The acidic coiled-coil protein in this run, Mediator subunit 9 from Phaeosphaeria nodorum, sets a binder a mixed chemical problem. Its site is mostly helical and largely greasy, built from leucines, alanines, phenylalanines and methionines, with a proline at one edge. Histidines interrupt that surface on one side and aspartates on the other. A binder has to bury hydrophobic side chains without wasting the chance to pair with the polar and charged groups around them. The structures and binding effects described here are all computed; plausible as they may be, nothing was measured.

The target sequence is: MAPSMPPGVSANEGTDELAEQHLTHLKTLLDSPSGPFSTIFPGKTSEDLLDPNFLAEAMYMAQLLAKDDIIADLSDQIAEKDVVLDELKAEIDANTKILALKDKKIADLEHKLKGPDIRLSRQ

The starting minibinder, the first current lead, is: MTEEEIEKFKKAMDEFKEEMEKLAETIKENPSEETEMVLKAGLIIYEVGWRQYKKIKRKAKKEEKEE

Folding the sequences together gives this model.
Amino acid sequence: MAPSMPPGVSANEGTDELAEQHLTHLKTLLDSPSGPFSTIFPGKTSEDLLDPNFLAEAMYMAQLLAKDDIIADLSDQIAEKDVVLDELKAEIDANTKILALKDKKIADLEHKLKGPDIRLSRQ
Amino acid sequence: MTEEEIEKFKKAMDEFKEEMEKLAETIKENPSEETEMVLKAGLIIYEVGWRQYKKIKRKAKKEEKEE
């Protein structure tokens, strides 16, 4: 730290000041006690951003939440498929009744053909 | 959470994302170790926040539909 400016930053003094302003604002957003990050990570502050244990916990939480999203999507798909299955079952039931009626009609028609033959054979 | 609280949550997440984008653009050509680590951590935190928001919204919809 002996040079009058750190290496690599002397030509970017205005850029470094702007970066520090954005960094400070990010830390302020994270440290807001009523903000979403204080709600999600109680007891954590912007100083925890460089803590590898916190980052591992945050990554794990992201993975769990991603699995929650997948579970919710699959649950929606299952509910949709259940509706389709109910509709198909009703259609099968209706078709079964139609087939039974057609079988009965065929039997009645076959009986009518035998009825005229019986009449003709009586004599 | 109320609809107003959910919207404030989303607004804060959007503001956080905007500041991360500004920081990333500002340091694009000359990043430091600290700013790179903050951006990486911020992306993880943003993902957690966004997924938590979706979960809260989904739960609110489900409760509304049941009543």

Two binder helices did the work. Along helix 1, F9, A12 and M13 met the target's P36, F16 sat among target L26, L29, L30 and F37, and E19 hydrogen-bonded to target H22 and H25. On helix 2, I45 and V48 covered hydrophobic residues, while R51, K54, K55 and R58 formed salt bridges with target D68 or D69.

The first variant combined three substitutions: L to V at position 23, N to L at position 30 and I to L at position 44. It was predicted to bind worse than the starting design, which remained the current lead. L23, on helix 1, had touched target A19, H22 and L26; V23 kept only H22. In the loop, L30 made firmer contact with target N12 than N30 had, and L44 held the same A58 and M59 as before. The shorter valine probably left part of the leucine's hydrophobic contact unfilled, though the three changes were not separated.

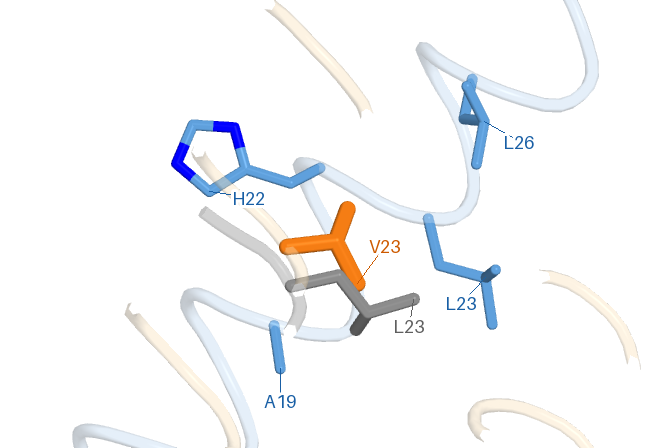
L to V at position 23, with the old side chain in gray, the new one in orange and target residues A19, H22, L23 and L26 in blue. The close-ups each come from a single predicted structure, whose polar contacts are dashed; the discussion ignores those that don't recur across predictions.

Next came L to I at position 23, I to N at position 45 and K to H at position 54. Together they were predicted to destabilize the complex severely, so the lead stood. In the lead, I45 on helix 2 lay against target F37 and F54, and K54 formed a salt bridge with target D69. The model of this variant was too uncertain for its new contacts to be read. A polar asparagine facing two phenylalanines is a likely contributor, but the other two substitutions may have added to the damage.

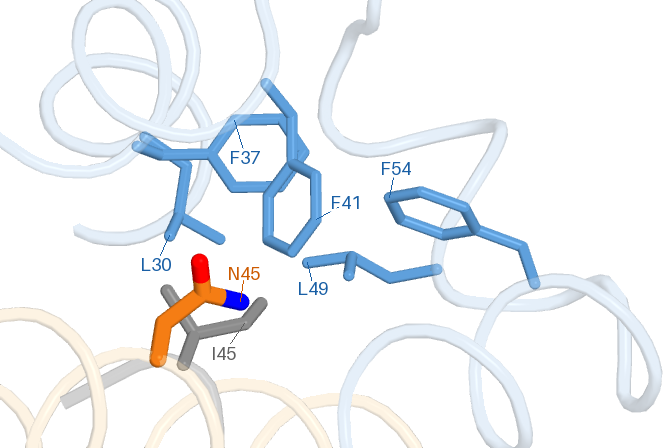
I to N at position 45, beside target residues L30, F37, F41, L49 and F54.

Another variant carried F to Y at position 9, E to G at position 19 and V to P at position 38. Its predicted affinity was about level with the lead's, and none of the three was carried forward. Y9 kept target P36 but let go of I40. G19 lost the hydrogen bonds to target H22 and H25 and only grazed L26, while P38 still met target L23. The binder's E34 also lost its salt bridge with target K27. So many lost contacts would suggest a weaker complex, and the contacts do not explain why none was predicted.

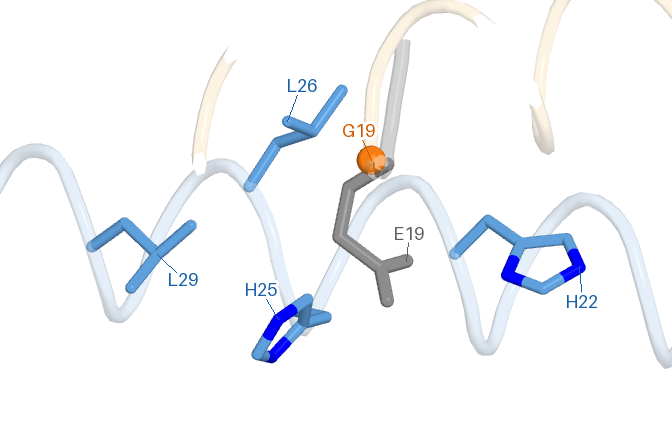
E to G at position 19, near target residues H22, H25, L26 and L29.

F to M at position 9, V to Y at position 38 and K to A at position 54 were then tried together. This variant was expected to be neither a stronger nor a weaker binder, and the starting design stayed in place. M9 held on to target P36 without I40. Y38 reached well beyond the valine's single contact with target L23, adding K27, S46, L49 and L50, and its side chain hydrogen-bonded to the backbone of target S46. A54 gave up the salt bridge with target D69. The tyrosine's larger, partly polar surface may have offset that lost charge pair.

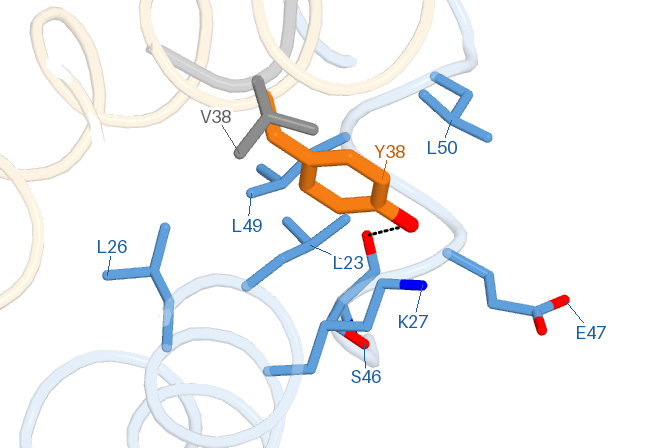
V to Y at position 38, surrounded by target residues L23, L26, K27, S46, E47, L49 and L50.

The following variant paired E to A at position 19 with E to M at position 47. Predicted affinity fell, and the lead was kept. E19 had hydrogen-bonded to target H22 and H25 and rested on H25 and L26; A19 made only faint contact with H25, L26 and L29. On helix 2, E47 had touched target A62, whereas M47 had no lasting contact. Alanine cannot replace the glutamate's polar interactions, which may account for some of the loss, although the change at position 47 came with it.

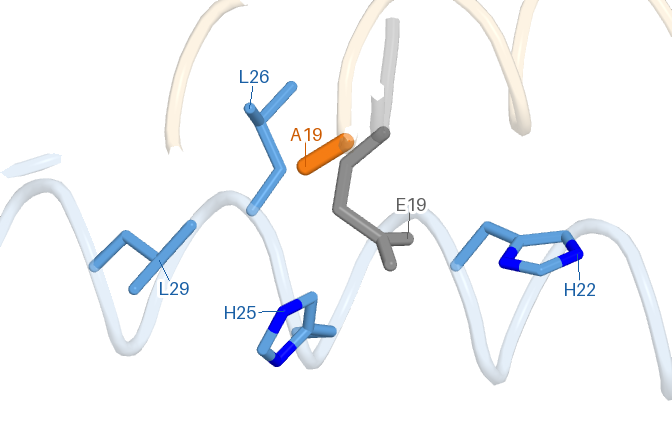
E to A at position 19, with target residues H22, H25, L26 and L29.

Three substitutions followed: E to R at position 15, F to N at position 16 and E to D at position 34. The combination was predicted to diminish binding greatly, and it was dropped. F16 had filled a hydrophobic patch formed by target L26, L29, L30 and F37, but N16 made only weak contact there. R15 still lay on target L29, while D34 lost the salt bridge with target K27. The likeliest reason is the swap of a large aromatic for a small polar side chain on a greasy surface, though the test did not isolate it.

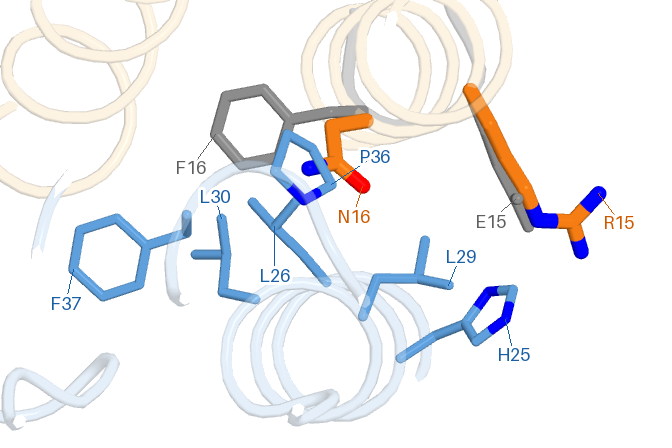
F to N at position 16 and E to R at position 15, close to target residues H25, L26, L29, L30, P36 and F37.

K to V at position 22, L to F at position 23 and E to D at position 47 made up the next variant. It was predicted to bind worse than the lead, which did not change. V22 kept the lysine's contact with target H22. F23 retained target A19, H22 and L26 and added target L23, while D47 touched A62 only lightly. The salt bridge between binder E34 and target K27 was also lost. Since contact at position 23 grew, the contacts there do not explain the decline; the bulkier phenylalanine may simply have fitted less well.

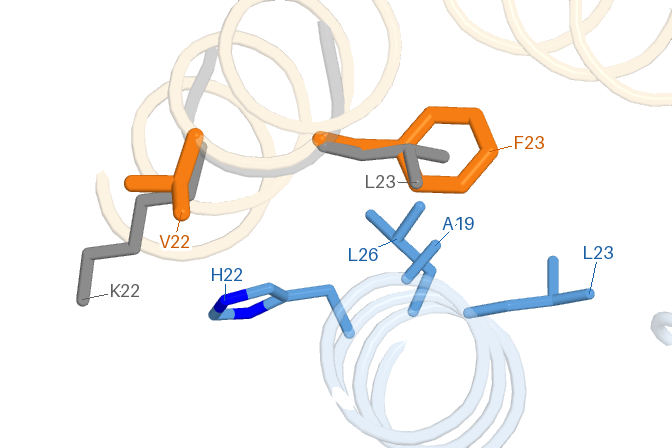
L to F at position 23 and K to V at position 22, facing target residues A19, H22, L23 and L26.

Another pair joined T to Y at position 26 with R to M at position 51. The complex was predicted to be destabilized, leaving the lead untouched. Y26, near the end of helix 1, kept the threonine's contacts with target T15, L18 and A19 and added H22. M51 still covered target L65 and A66 but could not keep the arginine's salt bridge with D69. Losing a positive charge beside an acidic residue is a plausible cause, although the larger side chain at position 26 could also have contributed.

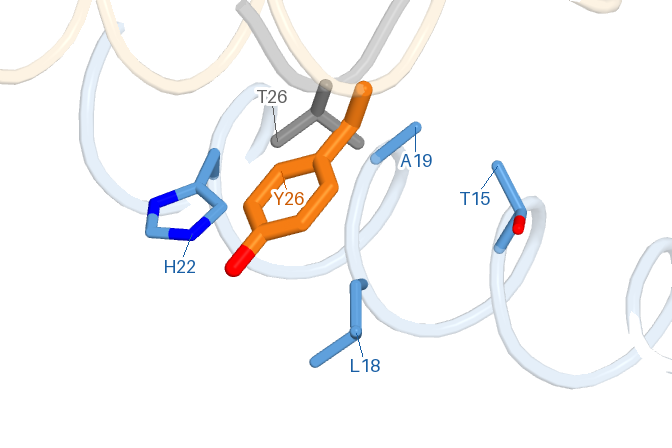
T to Y at position 26, against target residues T15, L18, A19 and H22.

F to Y returned at position 9, this time with M to V at position 13. This variant was expected to be a stronger binder, and both substitutions were carried into a new current lead. Y9 kept the phenylalanine's contacts with target P36 and I40, while V13 kept P36 but gave up F37. Elsewhere, binder L23 lost target L26 and E34 lost its salt bridge with K27. The contacts therefore shrank overall and do not explain the gain, nor can it be assigned to either substitution alone.

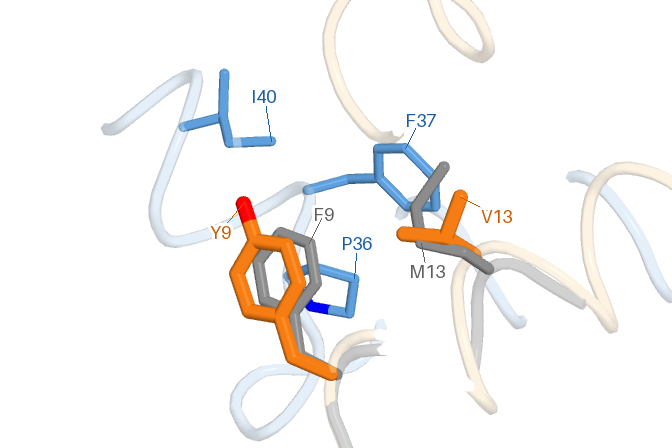
F to Y at position 9 and M to V at position 13, by target residues P36, F37 and I40.

From this new lead, A to V at position 12 and E to K at position 47 were tested together. Predicted affinity held steady, and neither change was adopted. V12 rested on target P36 just as A12 had, and K47 lost the glutamate's contact with target A62. The near-equal result may reflect how little the small hydrophobic change at position 12 altered the contact with proline.

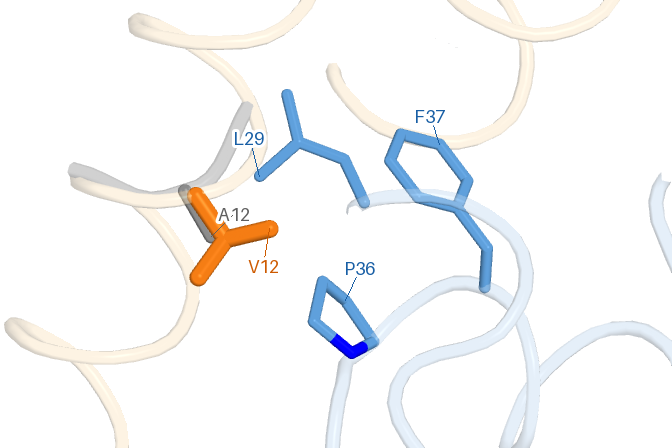
A to V at position 12, next to target residues L29, P36 and F37.

A further variant brought M to L at position 20 and E to Y at position 47. It was predicted to bind about as well as the current lead, which stayed as it was. L20 kept the methionine's contact with target L26, and Y47 kept the glutamate's contact with A62. One hydrophobic side chain replaced another at position 20, so a small effect there seems reasonable.

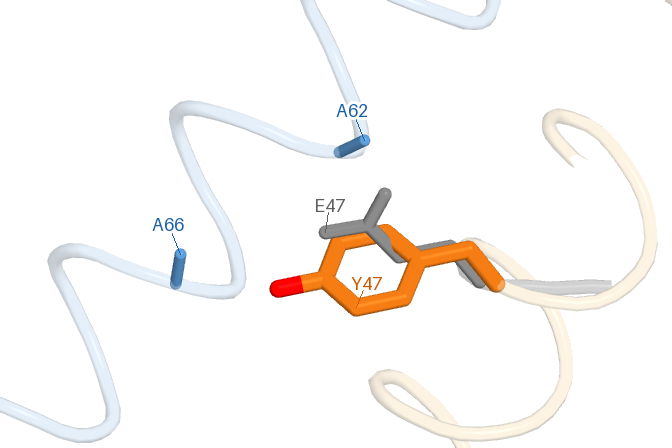
E to Y at position 47, over target residues A62 and A66.

Then came V to W at position 13, E to L at position 19 and K to L at position 22. No real change in binding was predicted, and the lead was retained. W13 added target I40 to the valine's contact with P36. L19 still lay against target H25 and L26 but lost the hydrogen bonds to H22 and H25, and L22 held H22 as the lysine had. Added hydrophobic surface may have compensated for the missing polar interactions.

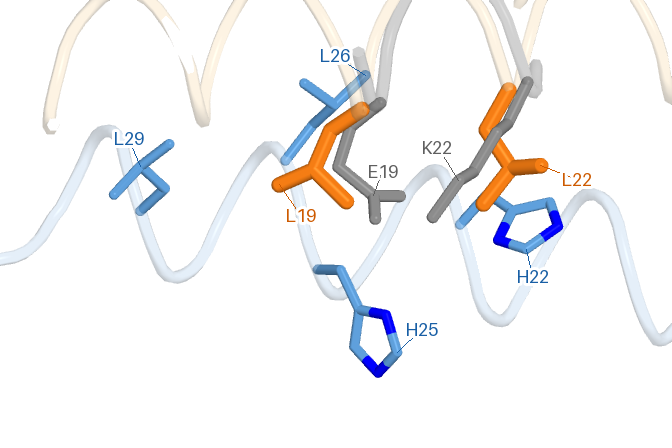
E to L at position 19 and K to L at position 22, alongside target residues H22, H25, L26 and L29.

E to K at position 19, E to L at position 34 and R to K at position 58 formed another variant. It was predicted to be a weaker binder, so the lead was unchanged. K19 lost the hydrogen bonds to target H22 and H25 and rested on L29 instead. L34 gained a firmer contact with target L50, and K58 kept the salt bridge with D69 but not the contact with A72. Binder Y9 and V13 moved off target P36, onto T39 and I40 respectively. Reversing the charge at position 19 may have disturbed the interface, though the other two changes cannot be excluded.

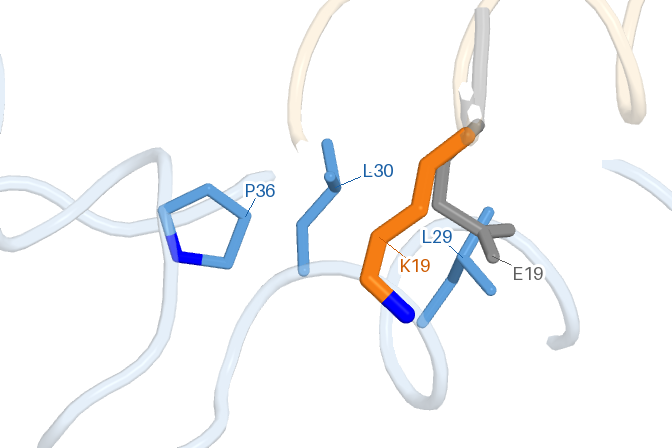
E to K at position 19, with the old binder laid onto the new pose and target residues L29, L30 and P36 shown.

The next set was E to Q at position 19, I to F at position 45 and K to N at position 55. Predicted affinity fell again, and all three were set aside. Q19 lost the hydrogen bonds to target H22 and H25 while touching L26 and L29. F45 kept target F37 and F54, gave up L30, and gained F41, L49, L55 and A58. N55 lost the lysine's salt bridge with target D68. Wider contact at position 45 evidently did not make up for the rest, and the lost charge pairing may be part of the reason.

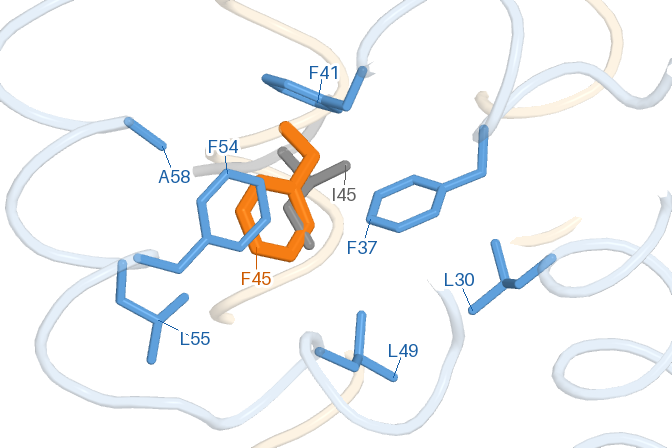
I to F at position 45, among target residues L30, F37, F41, L49, F54, L55 and A58.

M to V at position 20, V to E at position 38 and E to Q at position 67 came next. Together they were predicted to boost binding, and all three joined the new current lead. V20 kept the methionine's contact with target L26. E38 stayed on target L23 but exchanged L49 for L50, and position 67, at the very end of the chain, had no lasting target contact before or after. Several contacts elsewhere were lost, including that of binder F16 with target L30. The contacts do not explain the improvement, and no single substitution can be credited with it.

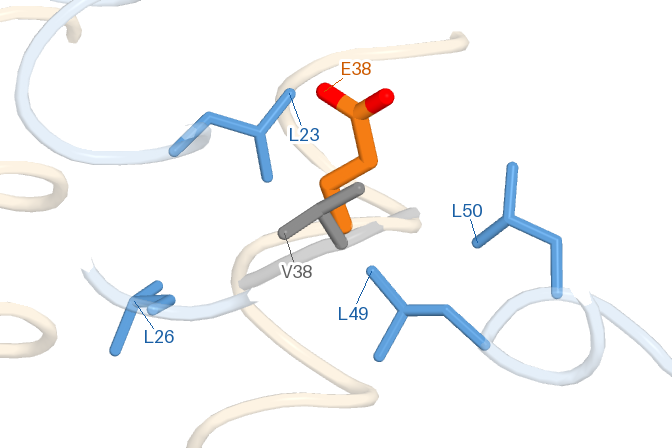
V to E at position 38, near target residues L23, L26, L49 and L50.

The last variant placed E to Y at position 19, E to F at position 34 and V to D at position 48 in that lead. It was predicted to bind far worse and was rejected. V48 had been surrounded by target F41, A58, M61 and A62, and E19 had kept its hydrogen bonds to target H22 and H25. No reliable placement of the new side chains emerged. A charged aspartate in a hydrophobic setting is a likely cause, but the two aromatic substitutions were never tested apart from it.

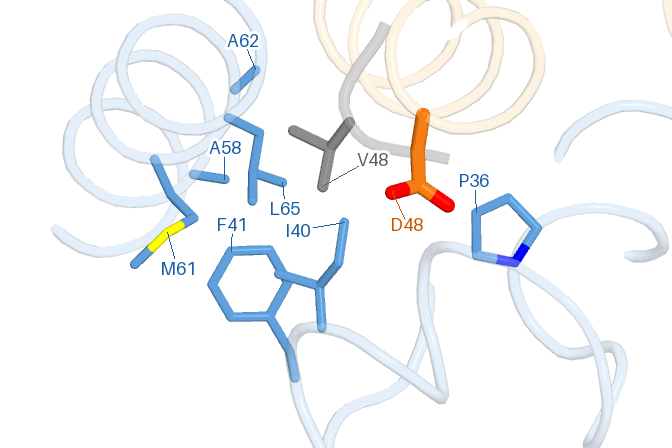
V to D at position 48, with target residues P36, I40, F41, A58, M61, A62 and L65.

The best design overall was therefore the lead that carried Y9, V13, V20, E38 and Q67, and it was predicted to bind better than the starting design: MTEEEIEKYKKAVDEFKEEVEKLAETIKENPSEETEMELKAGLIIYEVGWRQYKKIKRKAKKEEKEQ

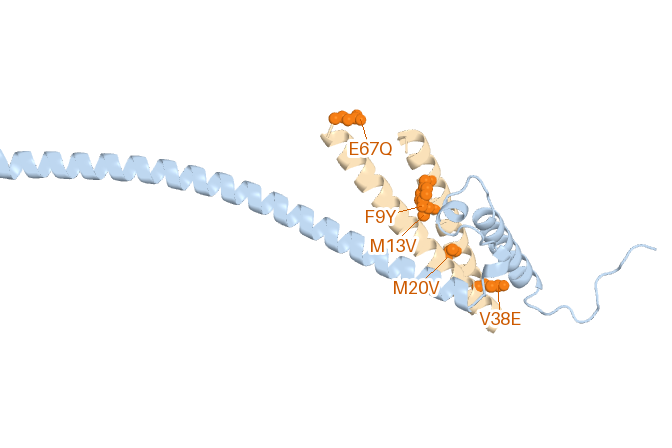
The whole final complex, with the target in pale blue, the binder in pale orange and the side chains that differ from the start as orange spheres.

For this target, the predictions favor a hydrophobic core carried by F16, L23, I45 and V48. Position 16 appears to want a large aromatic, and positions 45 and 48 medium-sized aliphatic side chains; the variants with N16, N45 or D48 all fell sharply, though each carried other changes. Leucine is the safest choice at position 23, since the variants with valine, isoleucine or phenylalanine there all did worse. Around target P36, tyrosine at position 9 and valine at position 13 were favored as a pair, and position 12 tolerated either alanine or valine.

Glutamate remains the best-supported choice at position 19, beside the target's histidines. Variants with alanine, lysine, glutamine or tyrosine there were weaker, yet those with glycine or leucine held level, so its hydrogen bonds look helpful rather than indispensable. Near target D68 and D69, positive side chains at positions 51, 55 and 58 are worth keeping, while K54 seems more expendable, since one variant with alanine there held level. Valine at position 20 and glutamate at position 38 belong to the best design, but their separate contributions are unknown. Above all, the predictions advise against putting small polar or charged groups into the hydrophobic core, and against assuming that a larger side chain with more contacts will bind better.